User: The target is a Panacea domain-containing protein from Neisseria, possibly just one domain of it. What is its binding site like?

Model: It spans helices and loops, mixing exposed hydrophobic side chains with polar and charged ones. All structures and binding effects here are computed, not measured, and may be mistaken.

User: Here is the target: MPSSIYTLADTILDIQSTALSNLQLQKLTYFCYGIALAKEMKLLNVENPFEAWPLGPVNRDLYFSLRQFQDGSIPRDYIHHLSYVYNHNTYTTEERDVIAETLKKIGHLSAFKLVDLSHLPDSPWDITFKNGAGNGDIIPDHLIRNYFSS

And the starting minibinder: SVEALRRALHETDDPREAFDFVSDAFRAVVNTRDEEALYRVIYYALMLKYIIKSPEAEAGYERFRRLFIELASEEYRAILLNQERLYEEQARL

Predicted complex (target, then binder):
């Protein structure tokens, strides 16, 4: 069922065995959200959860929760605690399988590669960011859905 | 080339290696007079500065920034300066 950004982040960290940076985790939440959304699966309980920042799509709540870890790996227990505090829900087996399939393809990618993928021409970020004129603007869910459906 | 740089950066997580690739790309495009290609090289260097966040990455970026500013038109200088402002604003959050 639709959950908090922390439940999604916690699920990603549970499935992905390798250490992830703040930036990797932020991008992986975006890609998991978008791929699931294209399958009519709403992973997050808010509309339009991502904004167009210079380093790609960002969820503000996750950003501010994680900025203390800047270059370091995020401790799993910290995100697990936040997921408990803000939303107790867990993903169904079907939802978790979509997340796992996504991570199988891209969970090992470097932060640079994940950012670059989010920057591709005509991506939801590219359309919204407009070379900086749209910095900080909401990335509409319909752009995300259409992009990952193609 | 710019595409060769992009592919090389996908395969590395070492800042020294990354900025060696940037250096190679910069040398390949600087004499072509293609400002867009030159800008794309510095654009990736700017991304690397804020992804890696090390003294080595900052020094590497600054070296290429100095050369870009010297060679670029006013239009492309203004584009870079605006991008740097956006990265700096985000970094202060």
């Amino acid at each position: 069922m639709p959950s908090s950004i922390y439940t999604l982040a916690d699920t990603i960290l549970d499935i992905q065995s390798t250490a992830l940076s703040n930036l990797q985790l932020q991008k992986l939440t975006y890609f998991c959200y978008g791929i699931a959304l294209a399958k009519e699966m709403k992973l997050l309980n808010v509309e339009n959860p991502f904004e167009a920042w210079p380093l790609g799509p960002v969820n503000r709540d996750l950003y501010f929760s994680l900025r203390q870890f800047q270059d370091g790996s995020i401790p799993r227990d910290y995100i697990h605690h936040l997921s408990y505090v803000y939303n107790h829900n867990t993903y169904t087996t079907e939802e978790r399988d979509v997340i796992a399939e996504t991570l199988k393809k891209i969970g090992h990618l470097s932060a640079f590669k994940l950012v670059d993928l989010s920057h591709l021409p005509d991506s939801p970020w590219d359309i919204t960011f407009k070379n900086g004129a749209g910095n900080g603007d909401i990335i509409p869910d319909h752009l995300i859905r259409n992009y990952f459906s193609s | 080339s710019v595409e060769a740089l992009r592919r090389a950066l996908h395969e590395t997580d070492d800042p020294r290696e990354a900025f060696d690739f940037v250096s190679d790309a910069f040398r390949a495009v600087v004499n072509t007079r293609d400002e867009e290609a030159l800008y794309r090289v510095i654009y990736y260097a700017l991304m690397l500065k804020y992804i890696i966040k090390s003294p080595e990455a900052e020094a590497g970026y600054e070296r290429f920034r100095r050369l870009f500013i010297e060679l670029a038109s006013e239009e492309y200088r203004a584009i870079l300066l605006n991008q740097e402002r956006l990265y700096e604003e985000q970094a202060r959050l």

How do they meet?

Model: Binder helices 1 and 3 gather around the target's Phe112 and Asp116. Helix 5 and the tail lie along the target's Trp53 to Leu55 and Asn131 to Asn135. Each variant changes the binder and is compared with the current lead, initially this design.

User: What about aspartate in place of Gln83, with proline in place of Leu93?

Model: The pair is expected to hurt badly. Gln83's hydrogen bond to the target's Asn131 backbone disappears. Leu93 packs against the target's Trp53, Tyr63 and Phe64, whereas proline only grazes its Arg67. Either loss could be responsible.

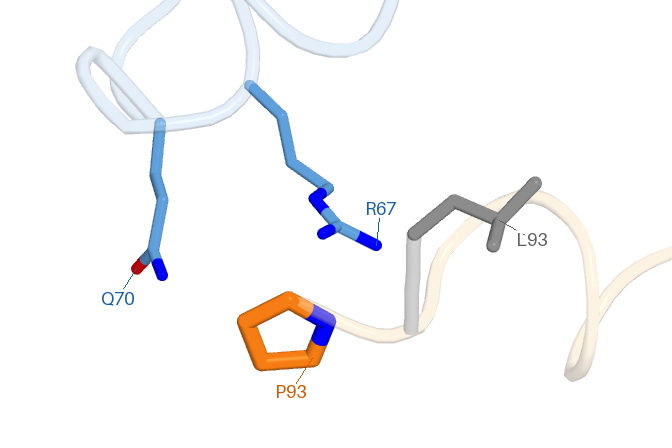
Proline (orange, new) in place of Leu93 (gray, old) near target Arg67 and Gln70 (blue), with the old binder overlaid on the new pose. In every panel, a dashed line is a polar contact in that particular model; the text follows the consensus of the predictions, so the two can differ.

User: And asparagine in place of Gln83?

Model: That is expected to make little difference, so the lead stays. The shorter amide still hydrogen-bonds to the target's Asn131 backbone.

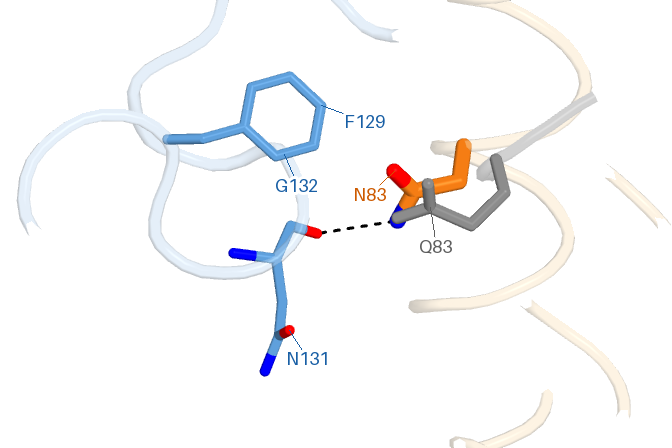
Asparagine in place of Gln83, with target Phe129, Asn131 and Gly132.

User: Methionine in place of Leu86, plus isoleucine in place of Gln90?

Model: These are expected to hurt greatly, leaving no reliable pose. In the lead, Leu86 rests on the target's Gly132 and Asn135, and Gln90 on its Trp53 and Pro54. The new shapes may fit those loops poorly.

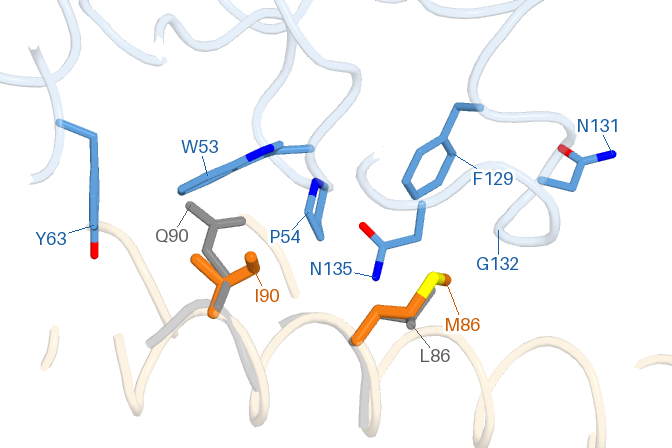
Methionine in place of Leu86 and isoleucine in place of Gln90, with target Trp53, Pro54, Gly132 and Asn135.

User: What does glycine in place of Tyr44 do?

Model: It is expected to hurt. The helix 3 tyrosine packs against the target's Phe112, which glycine hardly reaches. Losing that cover probably matters, and glycine also tends to destabilize helices.

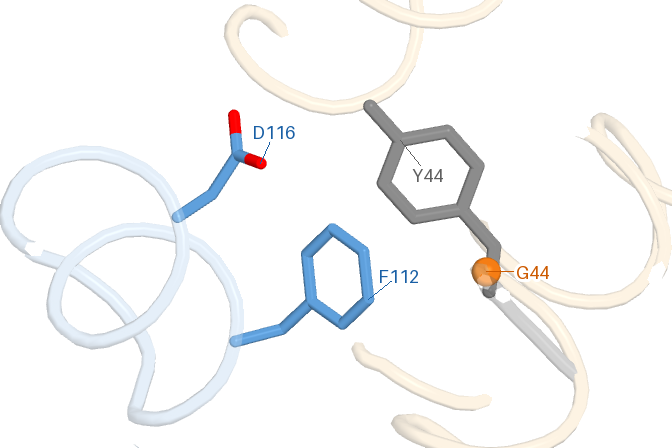
Glycine in place of Tyr44, with target Phe112 and Asp116.

User: Lysine in place of Leu9, with valine in place of Ile51?

Model: Together they are expected to hurt. Lysine trades leucine's packing on the target's Phe112 for a salt bridge to its Asp116. The smaller valine keeps the target's Leu23, Ala111 and Phe112 but loses Leu55 and Val115. The new charge pair apparently cannot offset the lost packing.

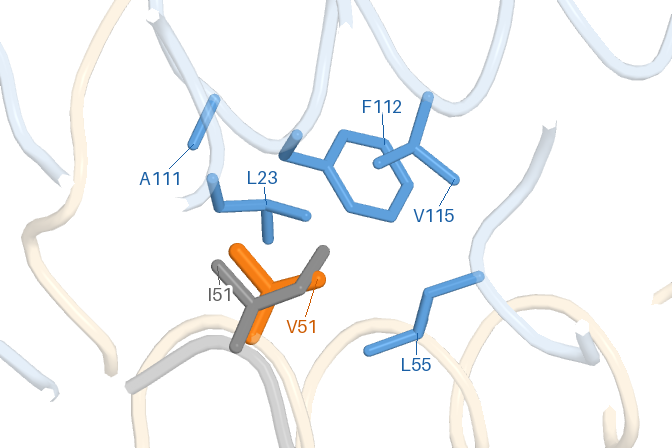
Valine in place of Ile51, with target Leu23, Leu55, Ala111, Phe112 and Val115.

User: How about tryptophan in place of Leu9 and threonine in place of Met47?

Model: Expect this to hurt severely. The pose shifts, and tryptophan leaves the target's Phe112, just brushing its Lys113. Threonine keeps Phe112 but lacks methionine's reach to the target's Val115 and His119. Either size mismatch might unseat the binder.

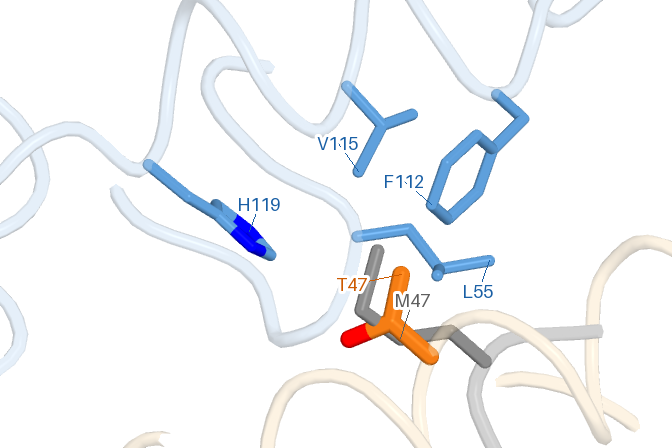
Threonine in place of Met47, with target Phe112, Val115 and His119.

User: Phenylalanine in place of Tyr50?

Model: No real effect is expected, and it is not kept. Both rings only skim the target's Leu55, so the hydroxyl seems dispensable.

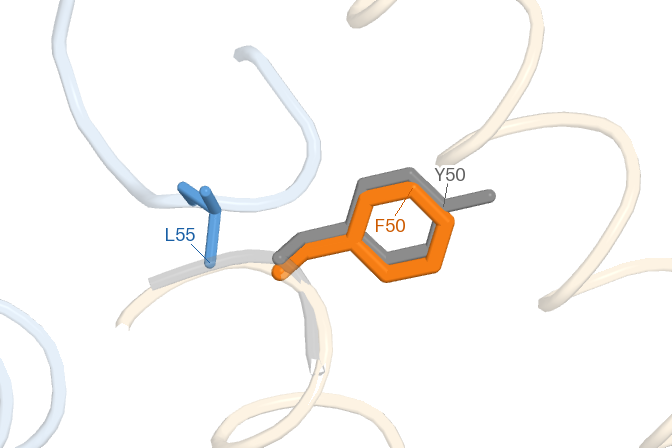
Phenylalanine in place of Tyr50, with target Leu55.

User: Serine in place of Gln83, alongside isoleucine in place of Leu93?

Model: This variant is expected to hurt. Serine, probably too short, loses the bond to the target's Asn131. Isoleucine keeps the target's Trp53 and Phe64, but meets its Tyr63 through a backbone hydrogen bond instead of packing.

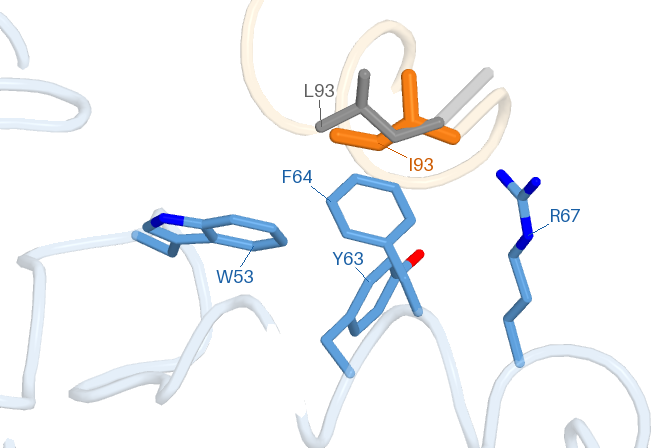
Isoleucine in place of Leu93, with target Trp53, Tyr63, Phe64 and Arg67.

User: Methionine in place of Arg6, and lysine in place of Leu86?

Model: They are expected to hurt a great deal, and no dependable pose emerges. Methionine cannot form Arg6's salt bridge with the target's Asp116, while lysine brings charge where leucine lies against the target's Gly132 and Asn135. Either could be the cause.

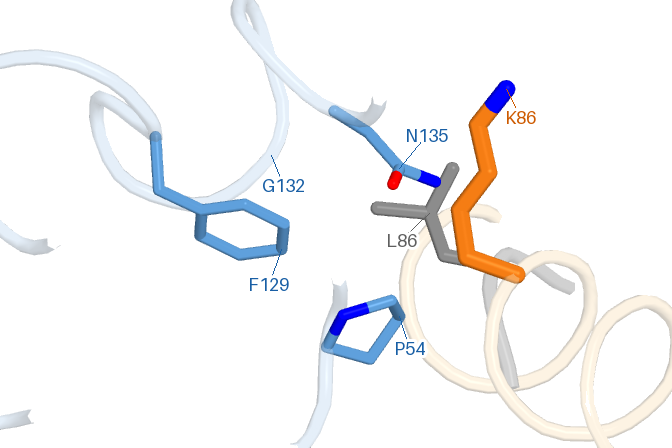
Lysine in place of Leu86, with target Pro54, Phe129, Gly132 and Asn135.

User: What about isoleucine in place of Leu9, with glutamate in place of Gln90?

Model: The pair is expected to help, and becomes the current lead. Isoleucine preserves packing on the target's Phe112. Glutamate keeps the target's Trp53 and Pro54, adds packing and a hydrogen bond to the backbone at its Leu55, and bonds to its Tyr63 through its own backbone. Those additions may outweigh the loss of binder Arg6's salt bridge, though neither change is tested alone.

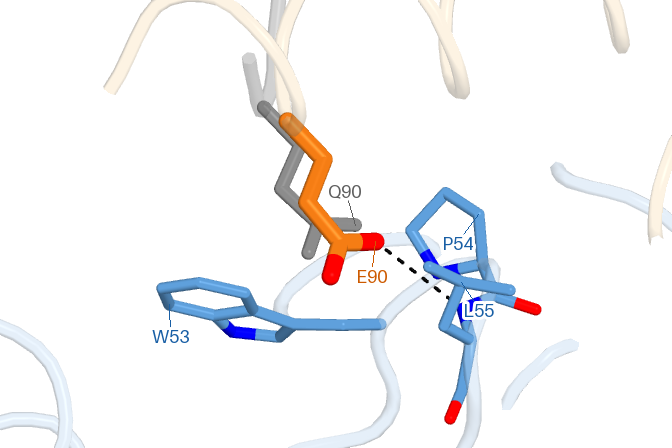
Glutamate in place of Gln90, with target Trp53, Pro54 and Leu55.

User: And leucine in place of Asn82?

Model: It is expected to help, so it joins the lead. Asparagine only brushes the target's Asn131 and Gly132, and leucine has no lasting target contact, although binder Arg6 regains its salt bridge to the target's Asp116. Leucine favors helices more than asparagine does, so it may steady helix 5.

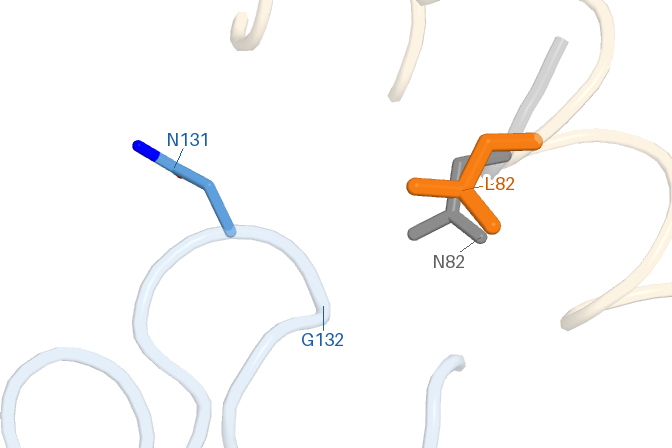
Leucine in place of Asn82, with target Asn131 and Gly132.

User: Lysine in place of Tyr44, plus methionine in place of Ile79?

Model: These are expected to hurt heavily. In the current lead, Tyr44 packs on the target's Phe112 and Asp116 and hydrogen-bonds to the latter. Lysine offers only a salt bridge to Asp116. Methionine grazes the target's Asn131, where isoleucine has no stable contact.

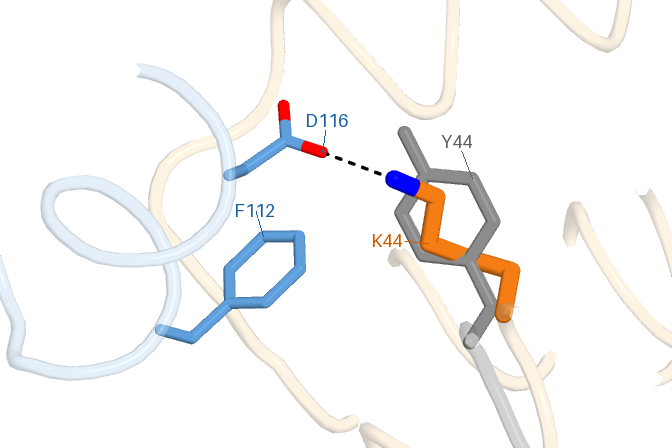
Lysine in place of Tyr44, with target Phe112 and Asp116.

User: What if methionine in place of Ile79 comes alone?

Model: Even alone it is expected to hurt badly, so the previous result need not be due to lysine. Neither residue holds a target contact here, yet binder Arg6 and Ile9 lose the target's Asp116 and Phe112, respectively. The effect may run through the binder's own packing; local contacts do not explain it.

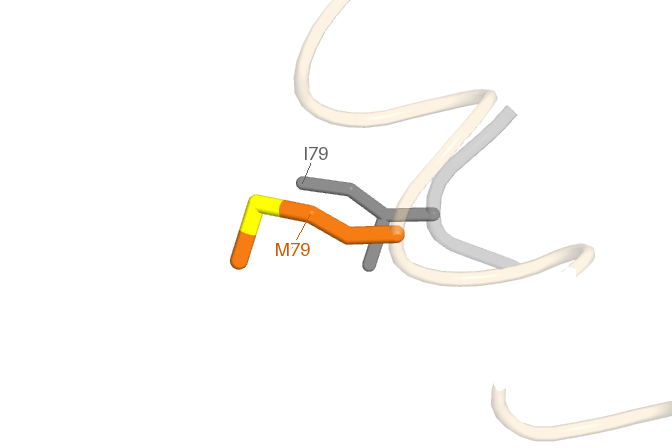
Methionine in place of Ile79, with no target residue near enough to draw.

User: Glutamate in place of Arg16, with lysine in place of Tyr44?

Model: That combination is expected to hurt. Position 16, on helix 2, has no steady target contact either way. Lysine again gives up the target's Phe112 for a salt bridge to its Asp116, the likelier cause, though an indirect effect of the charge reversal remains possible.

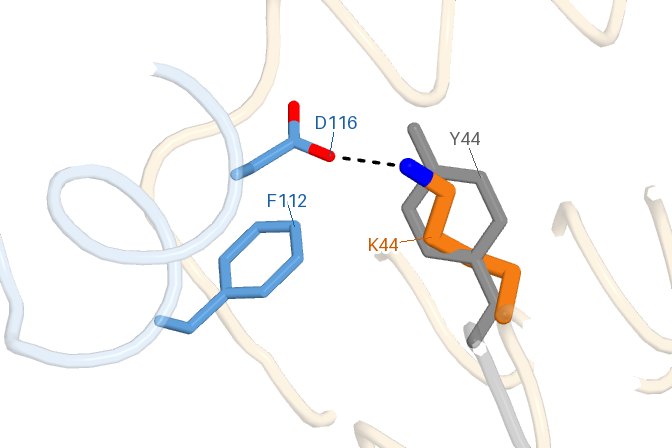
Lysine in place of Tyr44, beside target Phe112 and Asp116.

User: Glycine in place of Tyr43, and glutamate in place of Gln83?

Model: They are expected to hurt sharply, with no trustworthy pose. The lead's Tyr43 packs against the target's Trp125 and Phe129, and both it and Gln83 hydrogen-bond to the target's Asn131. Glycine removes the ring, and charged glutamate cannot donate a hydrogen bond, so both may undermine this patch.

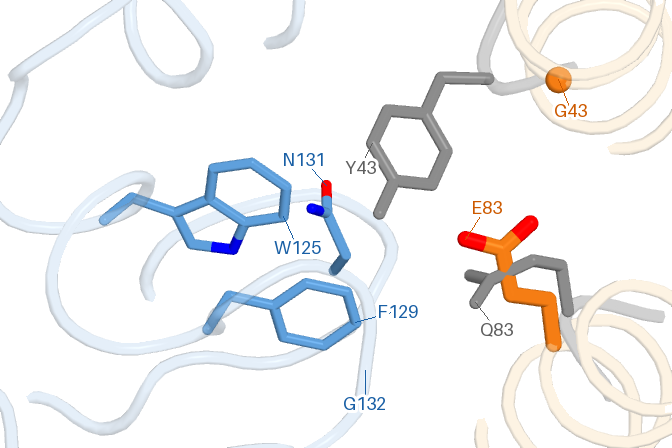
Glycine in place of Tyr43 and glutamate in place of Gln83, with target Trp125, Phe129 and Asn131.

User: How does asparagine in place of Gln83 fare in the current lead?

Model: Here it is expected to hurt, despite being neutral earlier. The bond to the target's Asn131 survives, but binder Arg6 and His10 lose contacts with the target's Asp116, and Ile9 with its Phe112. Perhaps the shorter side chain nudges this design out of position.

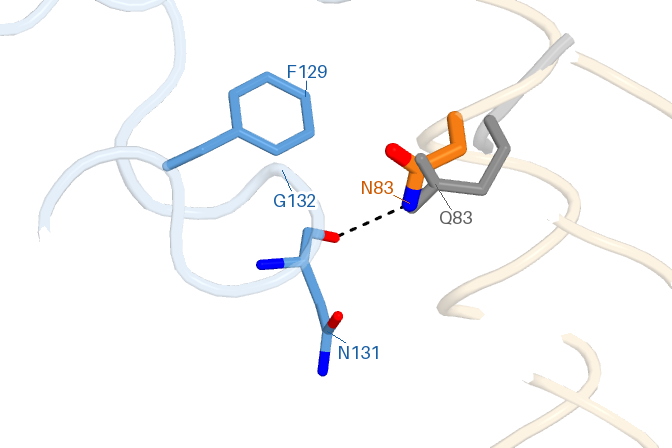
Asparagine in place of Gln83, near target Phe129, Asn131 and Gly132.

User: And aspartate in place of Glu35, together with asparagine in place of Gln83?

Model: This too is expected to hurt. Position 35 has no steady target contact before or after. Asparagine retains its bond to the target's Asn131, while binder Glu36 loses its own. Asparagine alone gives a similar outcome, so aspartate may matter little.

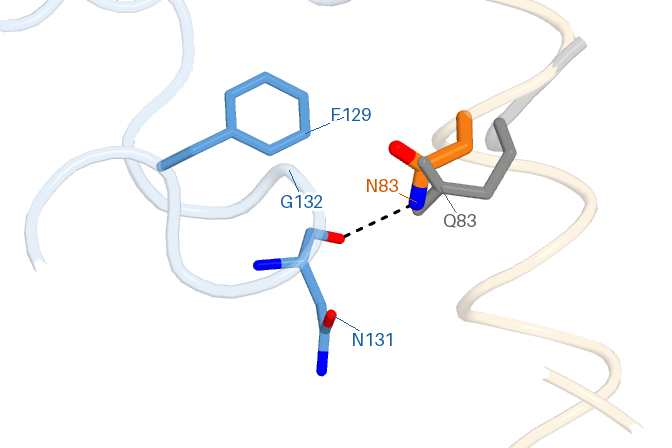
Asparagine in place of Gln83, beside target Phe129, Asn131 and Gly132.

User: Methionine in place of Tyr44, with isoleucine in place of Leu93?

Model: The two are expected to hurt substantially. Methionine still packs on the target's Phe112 but loses tyrosine's contacts with its Asp116. Isoleucine keeps the target's Trp53 and Tyr63 but loses Phe64 and Arg67. Hydrophobic character alone seems insufficient, though the blame cannot be divided.

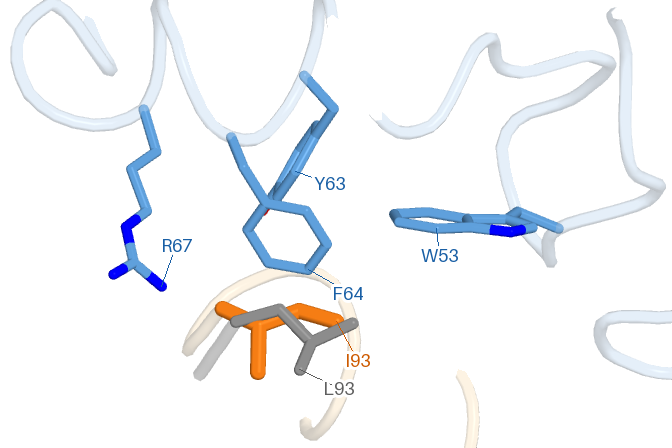
Isoleucine in place of Leu93, near target Trp53, Tyr63, Phe64 and Arg67.

User: Which design comes out best?

Model: The one with isoleucine in place of Leu9, leucine in place of Asn82 and glutamate in place of Gln90. It is predicted to bind better than the start, with a confidently modelled interface.

Its sequence is: SVEALRRAIHETDDPREAFDFVSDAFRAVVNTRDEEALYRVIYYALMLKYIIKSPEAEAGYERFRRLFIELASEEYRAILLLQERLYEEEARL

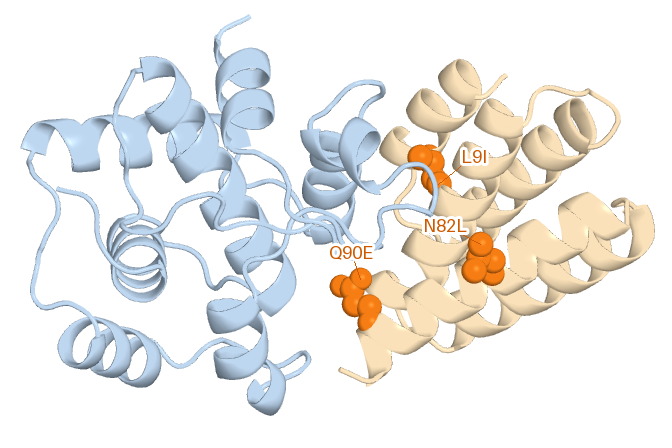
The final complex, with the target pale blue, the binder pale orange and the changed side chains as orange spheres.

User: So what does this target want from a binder?

Model: The predictions favor hydrophobic cover around the target's Phe112, from binder Ile9, Tyr44, Met47, Leu48 and Ile51. The target's neighboring Asp116 takes a salt bridge from binder Arg6 and hydrogen bonds from His10 and Tyr44, whose ring and hydroxyl suit both chemistries.

Along the target's loops, they favor an aromatic at binder position 43, glutamine's amide at 83, leucine at 86, and Tyr87 and Glu90 bonding to exposed target backbone. Binder Leu93 suits the aromatic cluster of the target's Trp53, Tyr63 and Phe64. Away from direct contact, they prefer Ile79 and Leu82 in the binder.

Many changes come in pairs, so individual preferences are tentative. Overall, the predictions argue against shrinking the packing side chains, removing the amide at binder position 83, or trading cover on the target's Phe112 for a salt bridge.